# Shaping a nanobody against an Erythrobacter monooxygenase

The target is an antibiotic biosynthesis monooxygenase from Erythrobacter, possibly one domain of the full protein. The site lies toward the end of its sequence, where a helix leads through a loop into a strand.

Target sequence: MIARVWNGRTNAAQADAYRTLLTETIMPGIAARGIEGYLGYELWERDAPDGGTVFTTVLRFSDEAAIEGFVGKDRTRANLPDAALKLLTEWDTQAVHYSVTRAFE

Starting nanobody (VHH): EVQLVESGGGLVQAGDSLRLSCTASGRTSDIQSTAWFRQAPGKEREFVSVIRLIDDATDYADSVRGRFSISADSAKNTVYLQMNSLKPEDTAVYYCAVSLSPRSLELVKTGKDLHWGQGTQVTVSS

Computed backbone of the complex, before any changes:
Amino acid sequence: MIARVWNGRTNAAQADAYRTLLTETIMPGIAARGIEGYLGYELWERDAPDGGTVFTTVLRFSDEAAIEGFVGKDRTRANLPDAALKLLTEWDTQAVHYSVTRAFE
Amino acid sequence: EVQLVESGGGLVQAGDSLRLSCTASGRTSDIQSTAWFRQAPGKEREFVSVIRLIDDATDYADSVRGRFSISADSAKNTVYLQMNSLKPEDTAVYYCAVSLSPRSLELVKTGKDLHWGQGTQVTVSS
């Protein structure tokens, strides 16, 4: 199992809009694609020192082939719809992948 | 490291055009946005134009909107500033700067945490 981690940051004014975009549009849209080996996601949030919010999306995939089904052969490329670019102030250049050796049941 | 070299500056008359180039070398794959700033004698450095390379989004200072145009040629690691209808108040040292991290255009326009070139002089006589 692989965790795919990506961070995006908003200012305080755009945080609620970005959370709504992620949870109501982007992530449901990814789930609706029916990608074999896609196992779901978590959304993590923390406050930034300057008053903004850092959003971490953690997607889980069964293997690397599932990740290629999501984003193609450049496995680390970000999935950045235009609506997200309008709300984000800073974000990760690439997604980072972790082999998950132990997880909650 | 990223190195930036500006070129294309010079002395021209009001109403003329110039095209500035900013050519990058070194770790050019890290470049996320390229911006132009300018500084006239005795004034603070000010934003002129920006292009973000992931989506080609652009912005311009109000004083140059409609006269200046920014574009990128990724094959040459070069960003251009086409300056049309030049005015004496456009006289300044023009600096190329890059952001090495993904950011909104508004954050890049602040000039913070950018990597800078050495500048090229543009002088517009009346």

All structures and binding effects here are computed predictions, not measurements, and may be mistaken. Residues are numbered sequentially along each chain, without an antibody numbering scheme.

At the start, the binder's CDR3 loop forms backbone-to-backbone hydrogen bonds from P102 to target W91 and from S104 to target T89. Binder R103 makes a salt bridge with target E90, against which binder L107 also rests. In CDR2, R52 lies against target W91 and D55 against target L85.

Every mutation is in the binder. Each mutant is made from and compared with the parent, the best design so far.

## Mutant 1

What does D55I+P102L do?

Result: It is predicted to be severely damaging. Both replacements are hydrophobic and sit near hydrophobic target residues, L85 and W91, yet no reliable binding pose emerges. Losing proline may alter the backbone that bonds to W91, though either mutation could be responsible.

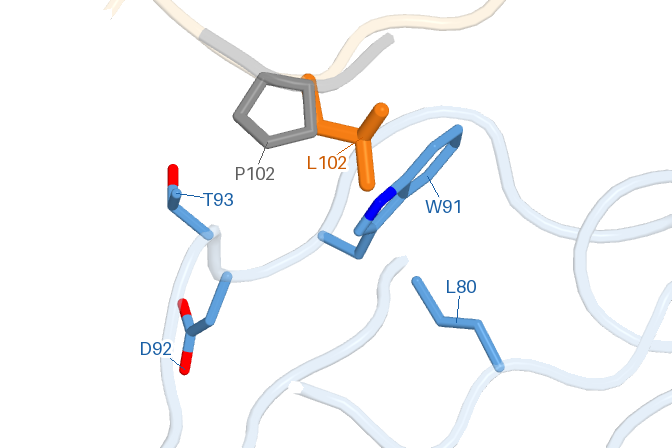
P102L is overlaid on the parent's pose near target W91 and T93, with the old side chain gray, the new one orange and target residues blue. In every panel, a dashed line is a polar contact in that particular model; the text goes by what most predictions agree on, which may be fewer bonds.

## Mutant 2

How does S104G+L107I fare?

Result: The predicted loss is large. The parent touches target T89 and E90 through these positions, whereas the mutant cannot be placed with confidence. Glycine may loosen the hydrogen-bonded backbone, and isoleucine, which branches nearer the backbone than leucine, may fit less well.

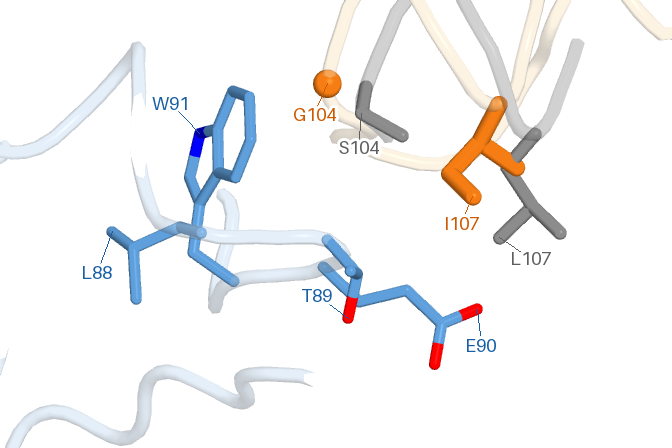
S104G+L107I is shown beside target T89 and E90.

## Mutant 3

What follows from P102D+S104W?

Result: A large predicted loss follows. Both residues that bond to the target's backbone change, and the binder's placement becomes uncertain. A charge beside target W91 or a bulky ring beside target T89 could disrupt the pairing.

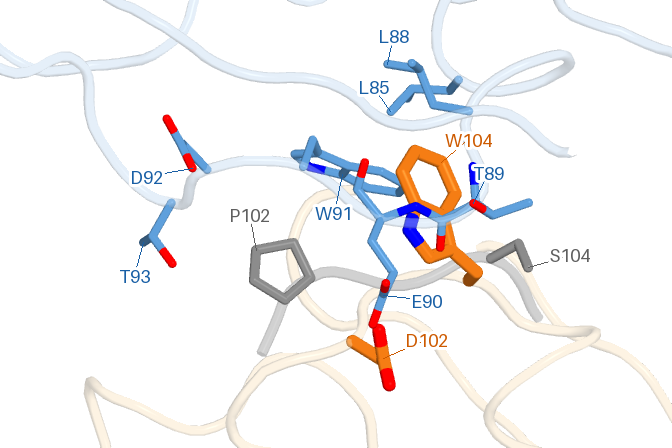
P102D+S104W is laid onto the parent's pose near target T89, W91 and T93.

## Mutant 4

How does D55F+P102T compare with the parent?

Result: It is predicted to be highly damaging. No dependable pose remains to show what becomes of the contacts with target L85, W91 and T93. As in mutant 1, a hydrophobic residue at binder position 55 accompanies the loss of proline, so the two effects cannot be separated.

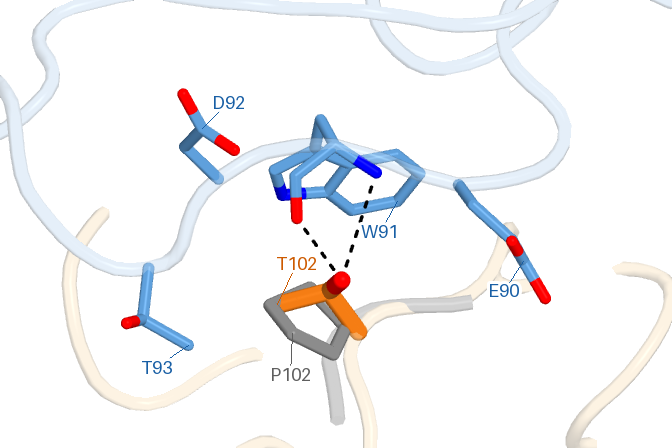
P102T appears with target W91, D92 and T93.

## Mutant 5

What is the effect of I54L+S101K+P102G?

Result: It brings a large predicted gain and becomes the parent. Binder I54 only grazes target L80, whereas L54 settles against target L85, a good hydrophobic match. K101 lightly touches target E90 and T93, where S101 has no steady contact. G102 gives up proline's packing against target W91 and T93 but keeps the backbone hydrogen bond, and Q32 of CDR1 now rests on T93.

Glycine may let the loop fit the strand more comfortably, and lysine may suit the acidic neighbourhood. The three mutations arrive together, so none can take the credit alone.

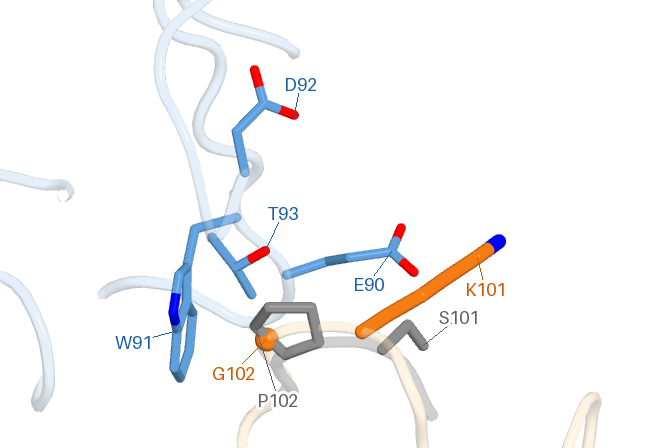
S101K+P102G is shown against target E90, W91 and T93.

## Mutant 6

What happens with R103I+L107Q?

Result: The pair is predicted to be tolerated, with about no change, and the parent stays. I103 trades the salt bridge with target E90 for packing against it, while Q107 leaves E90 and just brushes target T89. Binder L54 gains contact with target L80, but binder D55 comes near the like charge of target D82. These shifts may offset one another, and the salt bridge appears dispensable here.

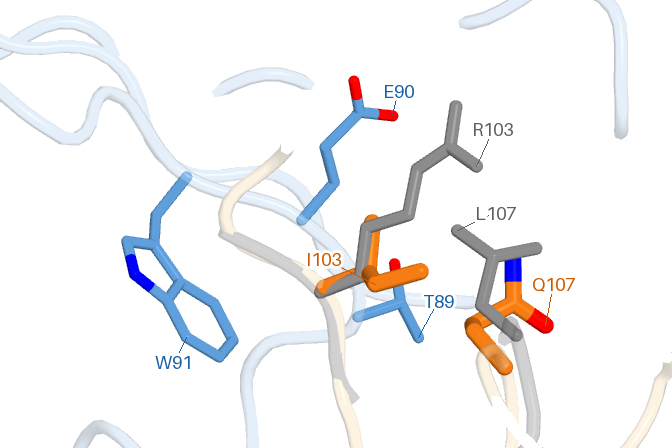
R103I+L107Q is drawn with target T89, E90 and W91.

## Mutant 7

How does the design respond to G102E+S104R?

Result: It suffers a large predicted loss. Long, charged side chains replace the small residues bonded to target W91 and T89, and no convincing pose is found. They may leave too little room for the backbones to meet.

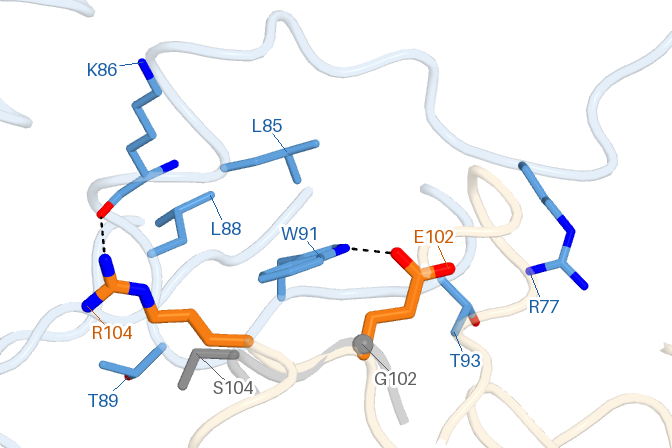
G102E+S104R is shown among target residues including L85, T89 and W91.

## Mutant 8

What comes of R52V+R103Y?

Result: This is predicted to be strongly damaging. The parent's arginines contact target W91 and E90, and the mutant has no trustworthy pose. Since mutant 6 manages without the salt bridge, valine's short reach or tyrosine's bulk seems a likelier cause than losing that bridge.

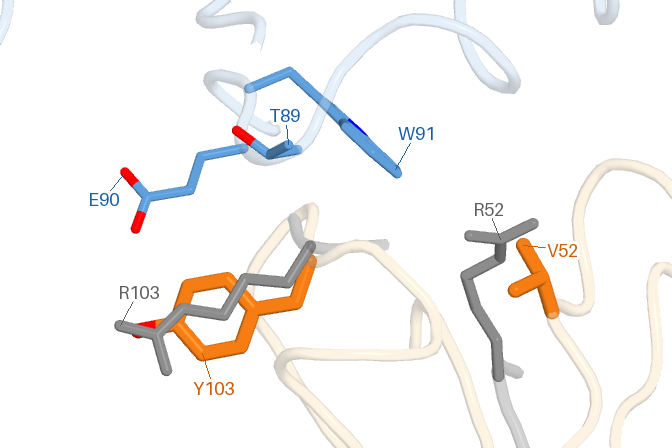
R52V+R103Y appears beside target E90 and W91.

## Mutant 9

What does R52V+L54I+G102V do?

Result: The predicted loss is severe. The binder, previously in contact with target W91 and L85, can no longer be placed reliably. Position 54 merely reverts to its starting residue, while the valines may reduce packing at 52 and crowd the backbone at 102. Their separate shares are unknown.

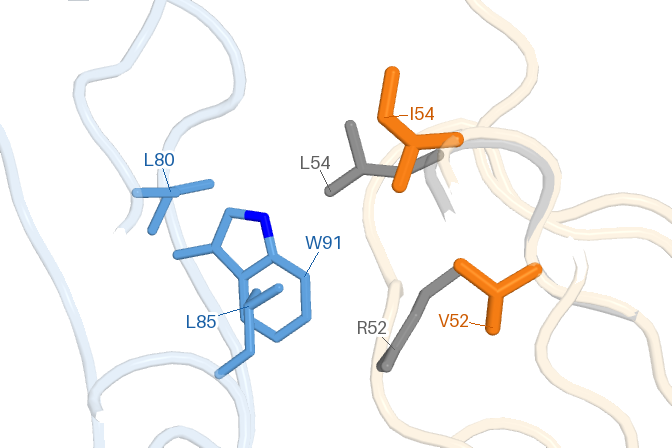
R52V+L54I is overlaid on the parent's pose near target L80, L85 and W91.

## Mutant 10

How does K101R+G102S+S104P fare?

Result: It is predicted to be very damaging. The pose becomes uncertain. Proline lacks a backbone NH and restricts the chain's shape, so it could break the pairing of binder position 104 with target T89, although the other mutations may contribute.

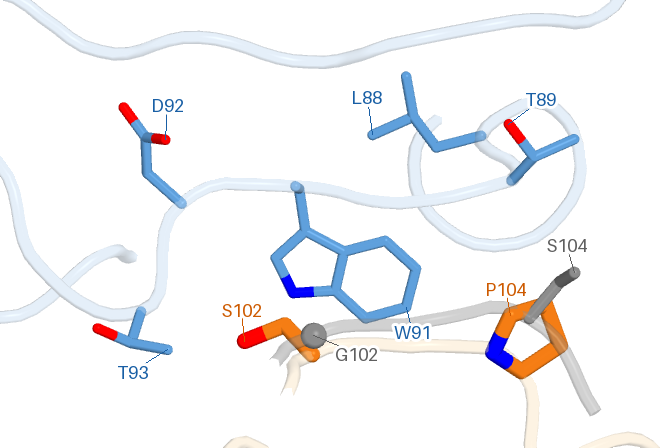
G102S+S104P is shown with target T89, W91 and T93.

## Mutant 11

What is the effect of R103K+L107F?

Result: The outcome is a large predicted loss. K103 keeps the salt bridge with target E90, F107 lies against target T89 and E90, and binder K112 gains a salt bridge with target D50. However, binder R52, L54 and S104 lose their packing against target W91, L85 and T89, respectively, and binder D113 approaches the similarly charged E90. The larger ring may shift the binder away from more valuable contacts.

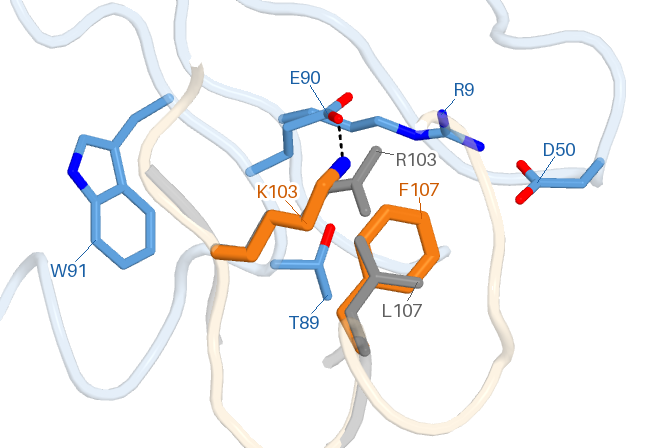
R103K+L107F is drawn near target D50, T89 and E90.

## Mutant 12

What follows from L54E+L107R?

Result: The pair is predicted to be severely damaging. E54 only skims target L85 and W91, and its charge is probably a poor substitute for leucine there. R107 moves from target E90 to T89 and forms a salt bridge with target D50, but also sits near the positive target R9. Repulsion and lost packing may outweigh the new bridge.

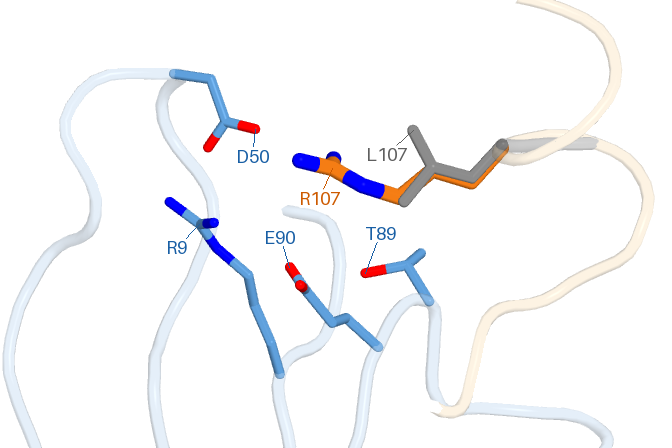
L107R appears with target R9, D50, T89 and E90.

## Mutant 13

How does R52Q+D55T compare with the parent?

Result: It gives a clear predicted loss, though not a severe one. Q52 hardly reaches target W91, against which arginine packs, and binder L54 loses its hold on target L85. T55 has only glancing contact with target D82 and L85. Weaker CDR2 packing plausibly explains the loss.

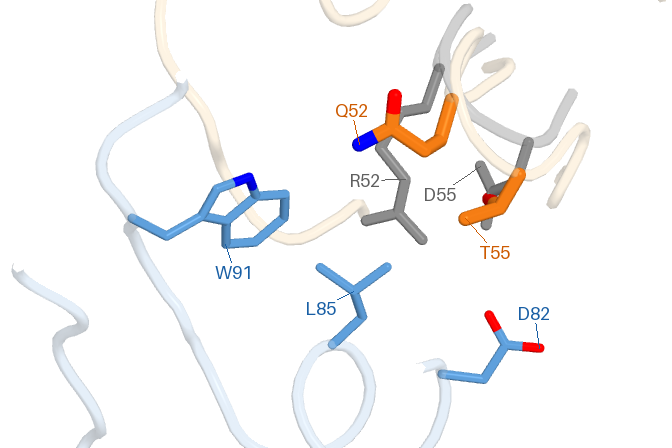
R52Q+D55T is shown beside target D82, L85 and W91.

## Mutant 14

What happens with R103V+S104L+L107M?

Result: A large loss is predicted. Three residues facing target T89 and E90 change at once, leaving no credible pose and no new contacts to explain the result. Crowding by leucine at binder position 104 is one possibility.

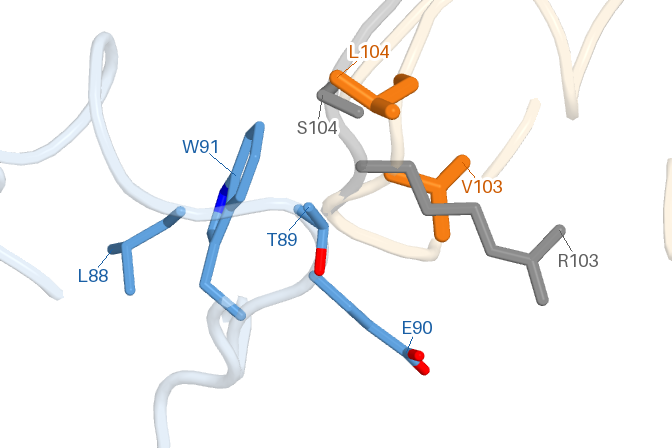
R103V+S104L is drawn with target L88, T89 and E90.

## Mutant 15

What comes of D55V+G102L+R103H?

Result: The combination is predicted to be highly damaging. The binder's placement is unresolved. Leucine may obstruct the backbone bond to target W91, and histidine, usually uncharged, is unlikely to reproduce the salt bridge with target E90. The part played by D55V is unclear.

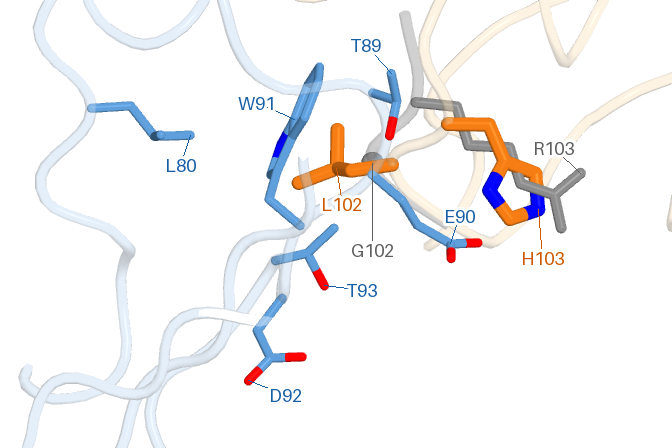
G102L+R103H is laid onto the parent's pose near target E90, W91 and T93.

## Mutant 16

How does the design respond to G102L+R103K+L107M?

Result: The predicted loss is large, and no reliable pose emerges. Lysine can still pair with target E90, as mutant 11 shows, and methionine resembles leucine. Suspicion therefore falls on G102L beside target W91, although no mutant tests it alone.

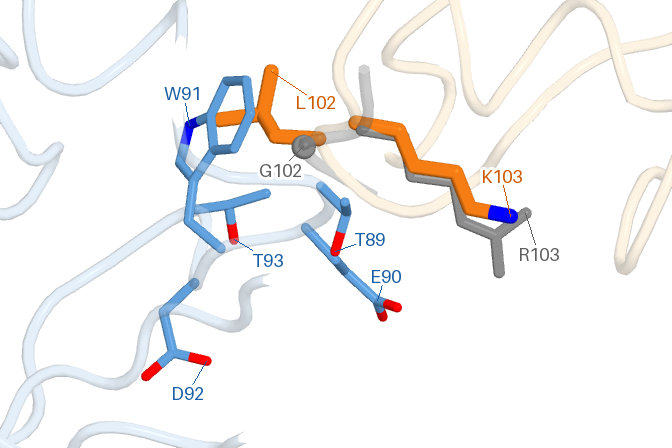
G102L+R103K appears against target E90, W91 and T93.

## Mutant 17

What does R52L+D55N do?

Result: It is predicted to be advantageous and becomes the parent. L52 preserves the packing against target W91 with a purely hydrophobic side chain, and binder L54 now rests on target L80 as well as L85. N55 lightly touches target D82 and L85, where aspartate only grazes L85. Removing a negative charge near D82 may help, but mutant 13 does that too and fares worse, so better hydrophobic packing is a plausible part of the gain.

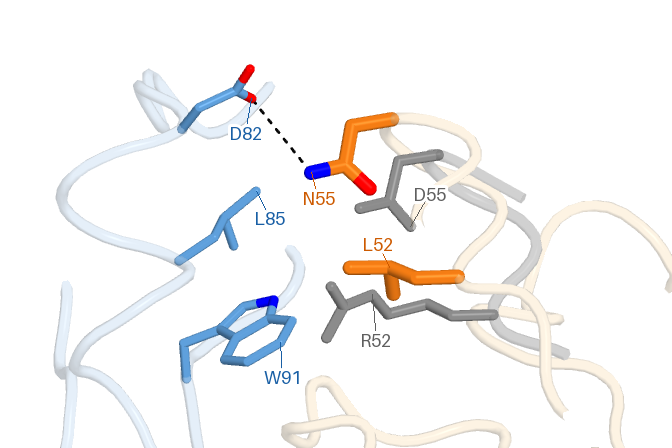
R52L+D55N is shown with target D82, L85 and W91.

## What this target wants from a binder

The best design overall is mutant 17, which carries R52L+I54L+D55N+S101K+P102G. It shows a large predicted gain over the start, with moderate confidence in its modelled interface.

Final sequence: EVQLVESGGGLVQAGDSLRLSCTASGRTSDIQSTAWFRQAPGKEREFVSVILLLNDATDYADSVRGRFSISADSAKNTVYLQMNSLKPEDTAVYYCAVSLKGRSLELVKTGKDLHWGQGTQVTVSS

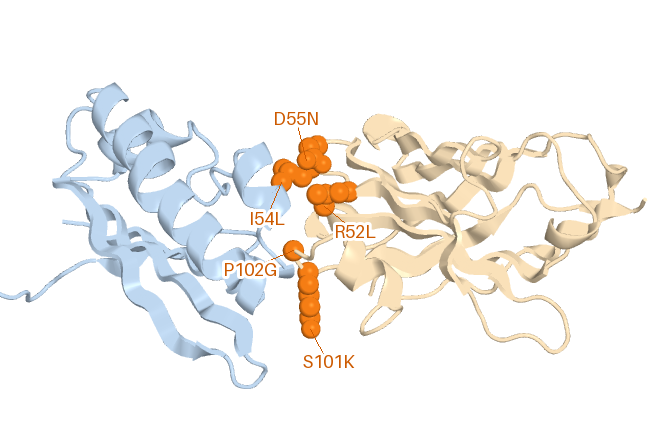
The whole final complex has the target in pale blue, the binder in pale orange and side chains that differ from the start as orange spheres.

The predictions favor backbone pairing with the target strand through small binder residues: G102 opposite target W91 and S104 opposite target T89. Only glycine and the starting proline give a reliable pose at 102, and only serine does so at 104, where even glycine accompanies a large loss. These preferences are inferred, since every mutation is tested alongside others.

In CDR2, the predictions favor leucine at 52 against target W91 and leucine at 54 against target L80 and L85, with neutral asparagine at 55 near target D82. Binder Q32 adds contact with target T93. Binder R103 and L107 engage target E90, though isoleucine and glutamine together are predicted to serve about as well.

The predictions argue against bulky or charged residues at binder positions 102 and 104, a negative charge at 54, and phenylalanine or arginine at 107. Above all, they favor preserving the backbone pairing and the hydrophobic packing beside it, even over gaining a salt bridge at the edge of the site.